# Side-chain changes in a minibinder against an RsbRD N-terminal domain protein

The target was an RsbT co-antagonist protein RsbRD N-terminal domain-containing protein from Fundidesulfovibrio, possibly represented here by a single domain.

Target sequence: MNSVEKLLAEHREAIVQDWHHLILDTYPPETAKLWKKGGDPFHNPVGARIVEAAKACMDYLVDGREHLDRAIEELDQLIRVRAVQNFTPSQAAGFIFLLKKAIRERLWHQLKTLGAWEQFVALESRIDGLALASLDLYSKCREKLNEIKLNDLRREQVQLLKRARLIVDFGEGEPAA

Starting binder sequence: MESRFEREIRELERVMRSLEGKMTPEQRKRYEKLEKLAPELRGDDDDDDDESVTPYIEVLLMFYDLYTDVVFPR

Predicted starting complex, target first:
Amino acid sequence: MNSVEKLLAEHREAIVQDWHHLILDTYPPETAKLWKKGGDPFHNPVGARIVEAAKACMDYLVDGREHLDRAIEELDQLIRVRAVQNFTPSQAAGFIFLLKKAIRERLWHQLKTLGAWEQFVALESRIDGLALASLDLYSKCREKLNEIKLNDLRREQVQLLKRARLIVDFGEGEPAA
Amino acid sequence: MESRFEREIRELERVMRSLEGKMTPEQRKRYEKLEKLAPELRGDDDDDDDESVTPYIEVLLMFYDLYTDVVFPR
Repeated sequence: MNSVEKLLAEHREAIVQDWHHLILDTYPPETAKLWKKGGDPFHNPVGARIVEAAKACMDYLVDGREHLDRAIEELDQLIRVRAVQNFTPSQAAGFIFLLKKAIRERLWHQLKTLGAWEQFVALESRIDGLALASLDLYSKCREKLNEIKLNDLRREQVQLLKRARLIVDFGEGEPAA
Repeated sequence: MESRFEREIRELERVMRSLEGKMTPEQRKRYEKLEKLAPELRGDDDDDDDESVTPYIEVLLMFYDLYTDVVFPR
């Protein structure tokens, strides 16, 4: 564990809380205000997914690569919800970059004193990697949603063609589609 | 006058109805419960304060959670 990772570990829970609040602010203002006032993740399954993803990502960044699979799994669960909520790709996955903001804002003075900027750049590169993985997860989710839409349209098209053939079927030879 | 939350709930109900054939029995039970809650909220659209919108937001989040589970089974 390098000196930047040790600093991150000392502030783990506070950074997760800061990041969680920044993520909530990506939702409509009315939703964000009510979630911050209520503060009960057990009555908010979307909020619970946000908390679990944030914790798992921090475990990866602090405790190392053995936690990467868990971080990706929790990101996948959160990204799935954001995909069905019609967030754009940048909205759906861009919350990862808010972690950089949370770290910089909380640890500004400690990072200056520490001076381990190569270690800090390496940490931010791992965060960038999580953002790229999140974009890949989002793309898979959108592909699934689009396939469902296409299959529904194909079924509707087949039914319309069947009705047209029943109405105007005076001859043979319409090609199969 | 229909609020934005009521409109979004109505749109989600339409989507979820198109997915009824993909639901497990547990998911259908969740859907039917939410379907009953949504009309009760529509009758109380005269208040615009924060307390009046909280039930709509909770219903929306439960619909989105169900939608996700139906589309992306575990």

The target site was mostly helical. It combined nonpolar residues such as Leu34, Pro45, Val84, Leu145 and Ile148 with polar and charged ones, including Lys33, Arg49, Arg80, Gln85, Lys144 and Asp152.

The starting minibinder had 74 residues and could not be placed reliably on the target. Each design was compared with the template, meaning the best design up to that point. None of these binders was made or assayed, and all structures and binding effects were computed.

## 1. Ser18→Arg

Ser18→Arg, in binder helix 1, was predicted to boost binding greatly. The binder now adopted a defined pose, in which Arg18 formed a salt bridge with target Asp152. The long, positive side chain probably supplied an anchor that the short, neutral serine could not. This design became the template.

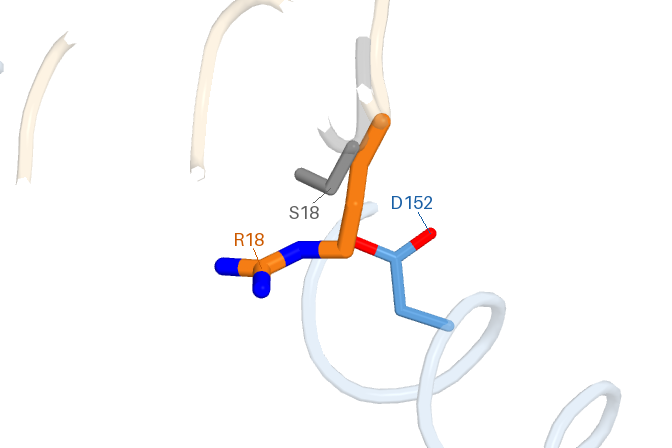
Ser18→Arg beside target Asp152, with the old side chain in gray, the new one in orange and the target residue in blue. Each close-up shows one of several predicted models, with close polar atoms joined by dashes; the text counts only contacts that most of the models share.

## 2. Phe72→Ile

In the binder's C-terminal loop, Phe72→Ile was predicted to diminish binding severely. Phe72 had rested against target Arg80, Cys141, Lys144 and Leu145 and made a backbone hydrogen bond to Arg80. With isoleucine, no reliable pose remained, suggesting that a smaller, branched hydrophobic group could not replace the broad ring. Phe72 was retained.

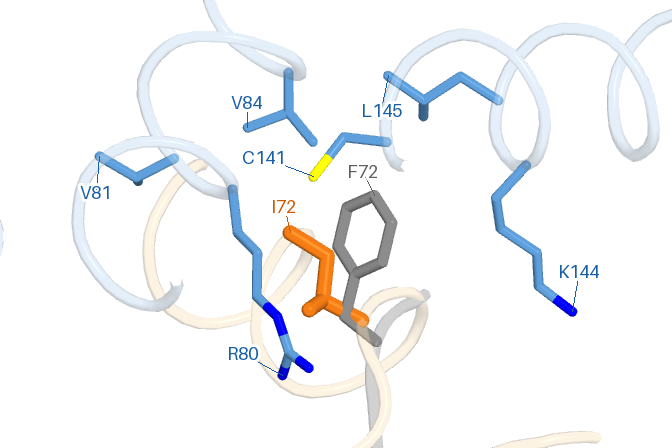
Phe72→Ile overlaid on the template's pose, with target Arg80, Cys141, Lys144 and Leu145.

## 3. Asp65→Gln

The helix 3 mutation Asp65→Gln was predicted to diminish binding. Glutamine still touched target Pro45 but lacked the charge for aspartate's salt bridge with target Arg49. Binder Asp69 also lost its bridge to Arg49, and a new one between binder Asp50 and target Lys33 apparently did not compensate. The template was unchanged.

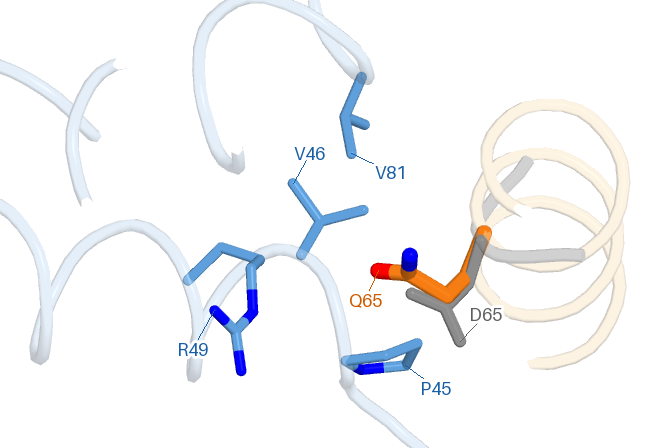
Asp65→Gln with target Pro45, Val46, Arg49 and Val81.

## 4. Asp65→Glu

At the same position, Asp65→Glu was predicted to diminish binding and was dropped. Glutamate preserved both the contact with target Pro45 and the bridge to Arg49, while binder Asp50 gained a bridge to target Lys33. The contacts therefore did not explain the loss, although the longer side chain may have fitted less comfortably.

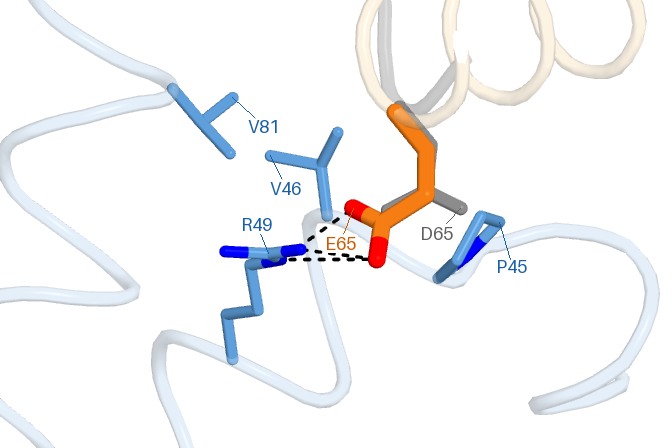
Asp65→Glu with target Pro45, Val46, Arg49 and Val81.

## 5. Met62→Phe

Met62→Phe, also in helix 3, was predicted to diminish binding sharply. Methionine had lain against target Pro45, whereas the mutant could not be positioned with confidence. A rigid ring may have been too bulky for a space that suited a flexible chain. Met62 was kept.

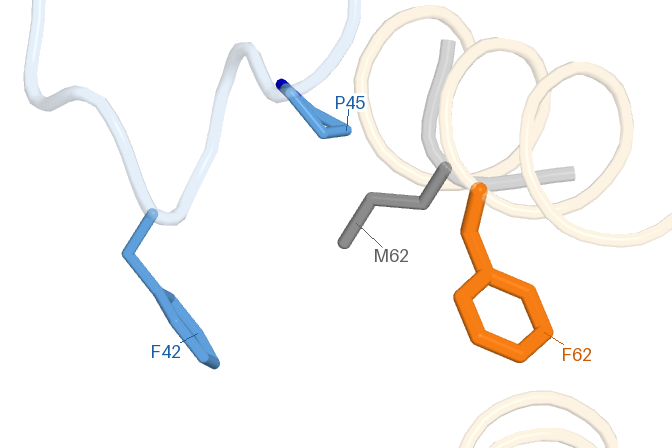
Met62→Phe overlaid on the template's pose, with target Phe42 and Pro45.

## 6. Val15→Lys

In helix 1, Val15→Lys was predicted to boost binding. Neither residue made lasting contact with the target. Elsewhere, binder Asp50 gained a salt bridge with target Lys33, and binder Arg74 approached the similarly charged target Arg49. Binder Glu58 and Tyr67 lost contact with target His43 and Leu145, respectively. These mixed shifts offered no clear explanation, and the benefit may have been indirect. Lys15 joined Arg18 in the template.

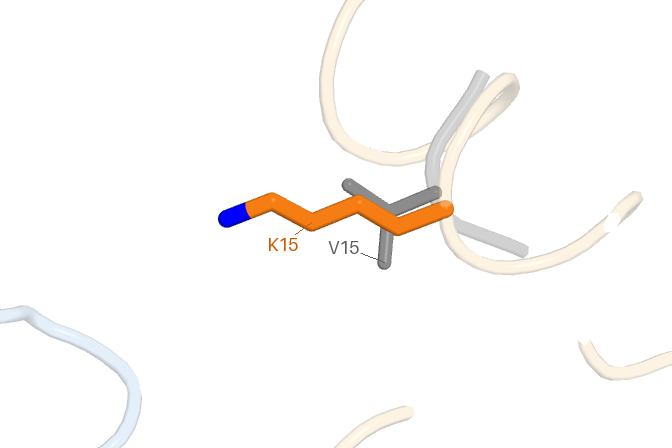
Val15→Lys, with no target residue near enough to be drawn.

## 7. Pro73→Arg

The loop mutation Pro73→Arg was predicted to diminish binding and was not kept. Proline had only grazed target Arg80, and arginine found no stable partner. Binder Asp69 lost its bridge to target Arg49, binder Arg74 moved away from that residue, and binder Glu58 shifted from target Leu34 to His43. Proline's rigidity may have helped to position the end of the binder.

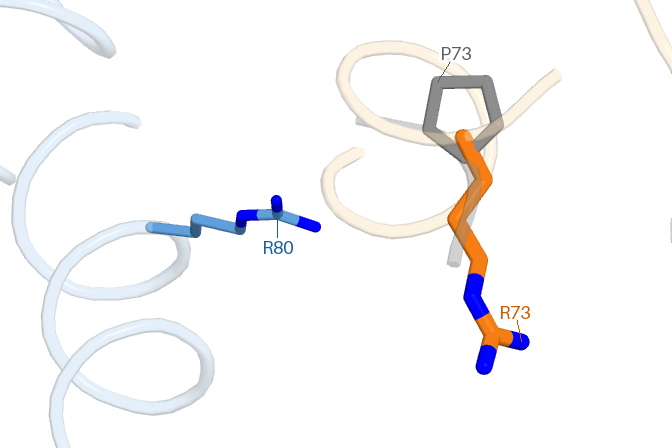
Pro73→Arg beside target Arg80.

## 8. Val71→Arg

At the end of helix 3, Val71→Arg was predicted to diminish binding greatly. Valine had made a nonpolar contact with target Ile148, and the mutant had no dependable pose. A long, positive side chain probably suited neither that surface nor the nearby target Lys144 and Lys149. Val71 stayed.

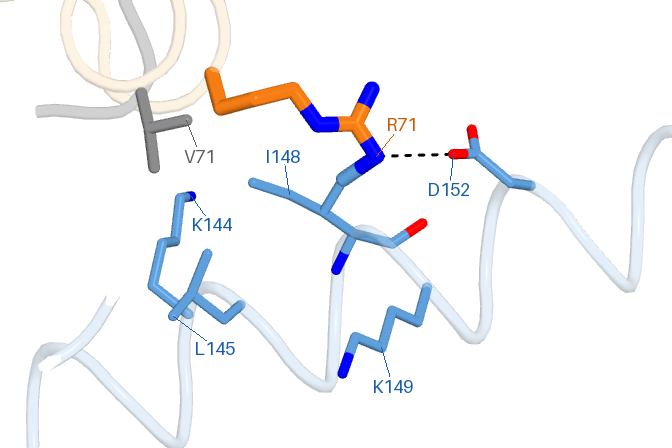
Val71→Arg overlaid on the template's pose, with target Lys144, Leu145, Ile148, Lys149 and Asp152.

## 9. Glu58→Arg

Glu58→Arg, a charge reversal in helix 3, was predicted to diminish binding strongly. Both side chains touched target Leu34, but the bridge between binder Asp69 and target Arg49 disappeared. The local contact did not account for so large an effect, though positive charge may have been unfavorable on a helix facing several basic target residues. The template kept Glu58.

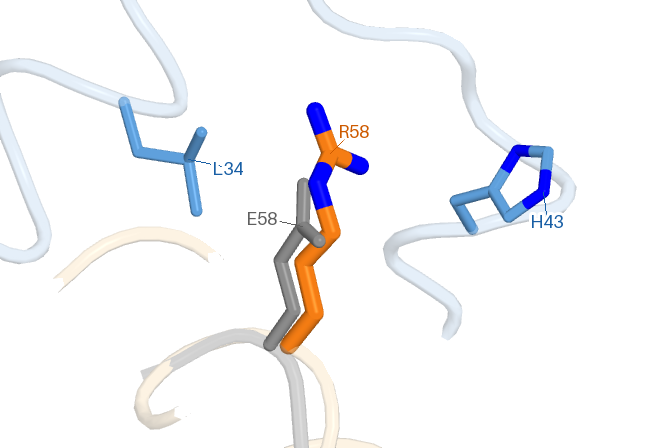
Glu58→Arg with target Leu34 and His43.

## 10. Arg74→Asn

Predicted binding was essentially unchanged by Arg74→Asn at the binder's C-terminus. Arginine had hydrogen-bonded to target Gln77 while lying near the positive Arg49, whereas asparagine only brushed target Arg80. Binder Glu58 also moved from target Leu34 to His43. Relief of repulsion may have balanced the lost hydrogen bond. The mutation was not carried forward.

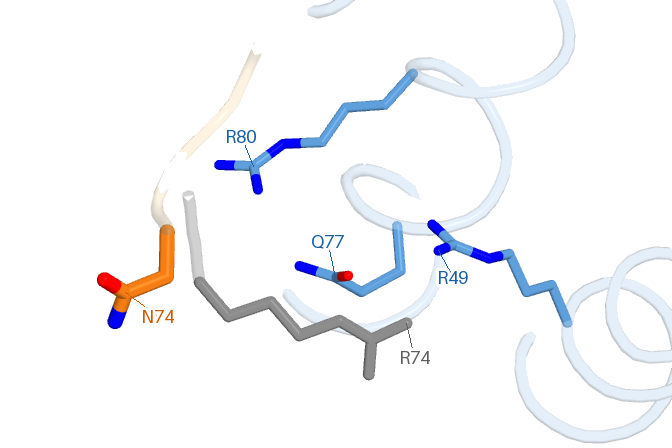
Arg74→Asn with target Arg49, Gln77 and Arg80.

## 11. Phe72→Gln

The loop mutation Phe72→Gln was predicted to diminish binding drastically and was discarded. Without the ring that had lain against target Arg80, Cys141, Lys144 and Leu145, the binder had no well-defined placement. A polar amide was probably a poor match for the nonpolar portions of those side chains.

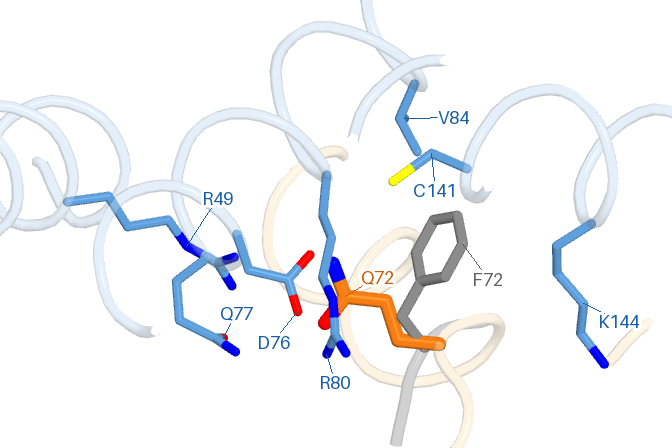
Phe72→Gln overlaid on the template's pose, with target residues including Arg80, Val84, Cys141 and Lys144.

## 12. Arg4→Thr

Arg4→Thr, early in helix 1, left predicted binding about the same. Arginine's marginal contact with target Glu30 disappeared, as did the contact between binder Glu58 and target Leu34. Neither seemed to contribute much, despite the opposite charges of Arg4 and Glu30. The template was retained.

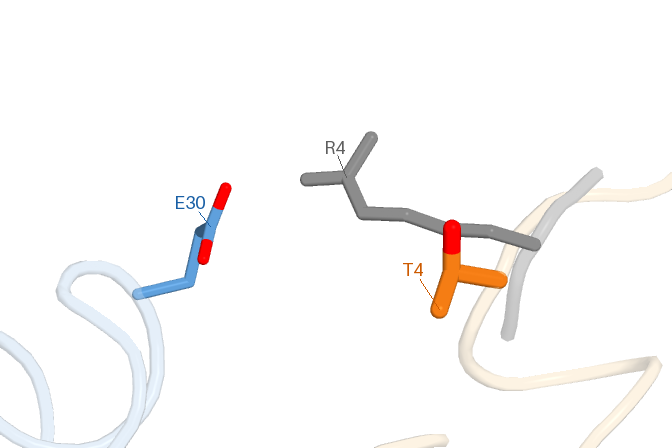
Arg4→Thr beside target Glu30.

## 13. Asp65→Gln

Repeated on the template containing Lys15, Asp65→Gln was again predicted to diminish binding. Contact with target Pro45 persisted, but binder positions 65 and 69 both lost their bridges to target Arg49. Binder Arg74 moved away from Arg49 and binder Glu58 gained contact with target His43, apparently without offsetting that loss. Asp65 remained.

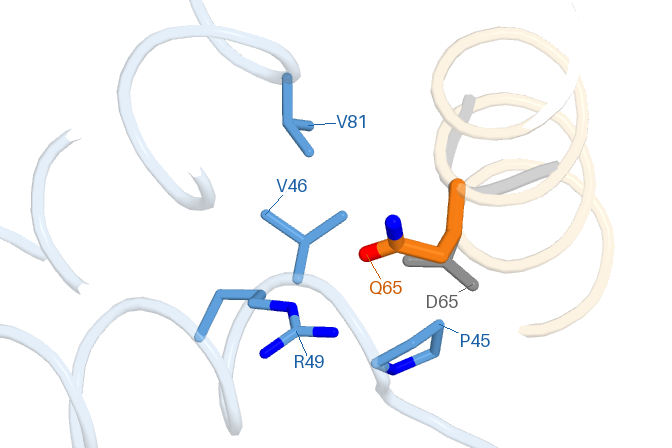
Asp65→Gln with target Pro45, Val46, Arg49 and Val81.

## 14. Tyr64→Gln

In helix 3, Tyr64→Gln was predicted to boost binding. Glutamine preserved tyrosine's contacts with target Val84 and Gln85 and added a hydrogen bond to Gln85. Its flexible amide, able to donate and accept hydrogen bonds, probably suited that polar partner better. Binder Phe5 also gained contact with target Glu30, and binder Thr54 replaced Glu58 against target Leu34, so a small repositioning may have contributed. This design became the template.

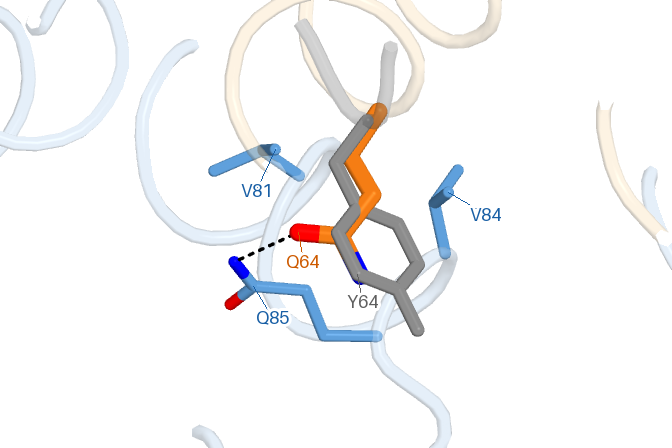
Tyr64→Gln with target Val81, Val84 and Gln85.

## 15. Ser52→Gly

Ser52→Gly, near the start of helix 3, had no appreciable effect on predicted binding. Neither residue engaged the target consistently, so removing the side chain appeared to cost the interface nothing. The mutation was not adopted.

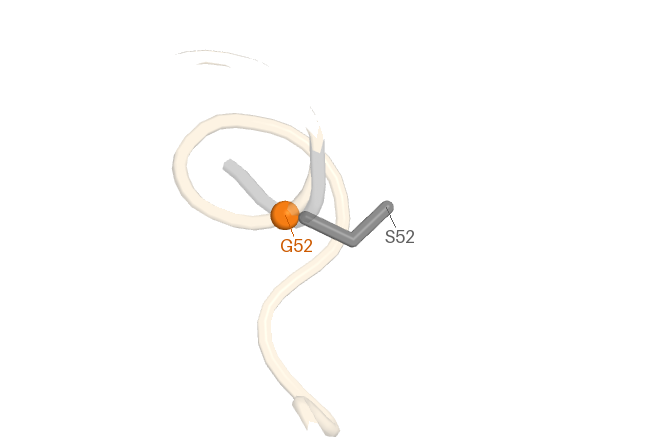
Ser52→Gly, with no target residue near enough to be drawn.

## 16. Asp50→Glu

With Asp50→Glu, early in helix 3, predicted binding stayed about level. Aspartate had touched target Lys33 and formed a salt bridge with it, whereas glutamate made no persistent contact. Binder Asp65 gained a backbone hydrogen bond to target Arg49. Either that bond compensated or the Lys33 bridge mattered little. Asp50 was kept.

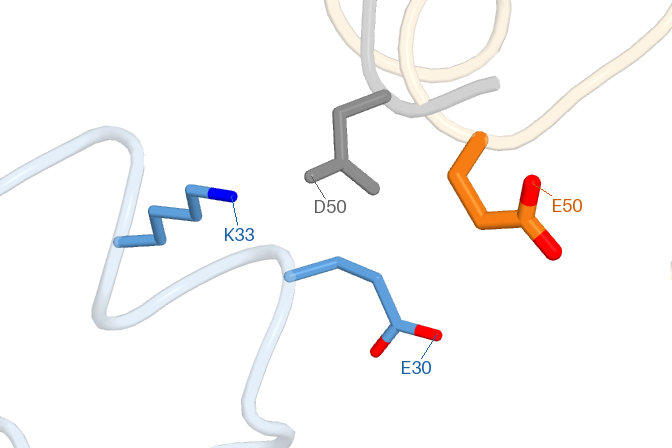
Asp50→Glu with target Glu30 and Lys33.

## 17. Phe72→Asp

In the C-terminal loop, Phe72→Asp was predicted to diminish binding severely. Phenylalanine had contacted target Arg80, Cys141, Lys144 and Leu145, and although two of these were positive, aspartate yielded no credible pose. Together with the isoleucine and glutamine results, this suggested a need for a large, flat, nonpolar group. The template was unchanged.

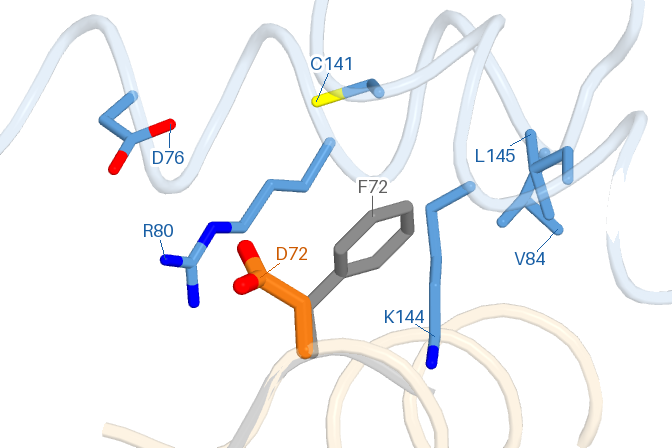
Phe72→Asp overlaid on the template's pose, with target Asp76, Arg80, Val84, Cys141, Lys144 and Leu145.

## The final design and the target's preferences

The best design overall was design 14, which carried Val15→Lys/Ser18→Arg/Tyr64→Gln. Together, these mutations were predicted to boost binding greatly over the start, and the interface was modelled with confidence.

Final binder sequence: MESRFEREIRELERKMRRLEGKMTPEQRKRYEKLEKLAPELRGDDDDDDDESVTPYIEVLLMFQDLYTDVVFPR

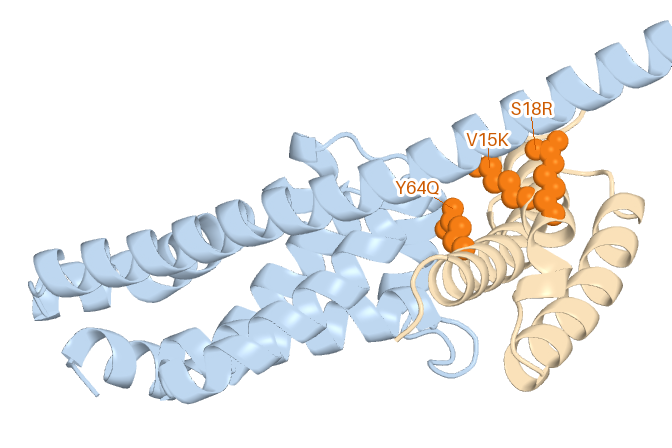
The final complex, with the target in pale blue, the binder in pale orange and the side chains that differ from the start as orange spheres.

Helix 3 carried most of the modelled interface. Binder Val53, Thr54, Ile57 and Leu61 covered a patch formed by target Glu30, Thr31, Leu34, Trp35 and Val46, while binder Tyr67 and Thr68 lay against target Arg49, Arg80, Val81 and Val84. None of these binder positions was varied.

The predictions favored an aromatic ring at binder position 72, a compact nonpolar residue at 71, flexible methionine at 62 and a hydrogen-bonding glutamine at 64. They also favored aspartate at 65, which shared target Arg49 with binder Asp69. Position 18 suited a long, positive side chain: in the final design, Arg18 rested on target Asp152 and bridged to Glu156, despite the nearby target Arg155. Lysine at 15 and proline at 73 were preferred for reasons that seemed indirect, while positions 4, 50, 52 and 74 each tolerated the one substitution tried.

The predictions argued against replacing Phe72 with a smaller or polar residue, neutralizing or lengthening Asp65, placing phenylalanine at 62, and introducing arginine at 58, 71 or 73.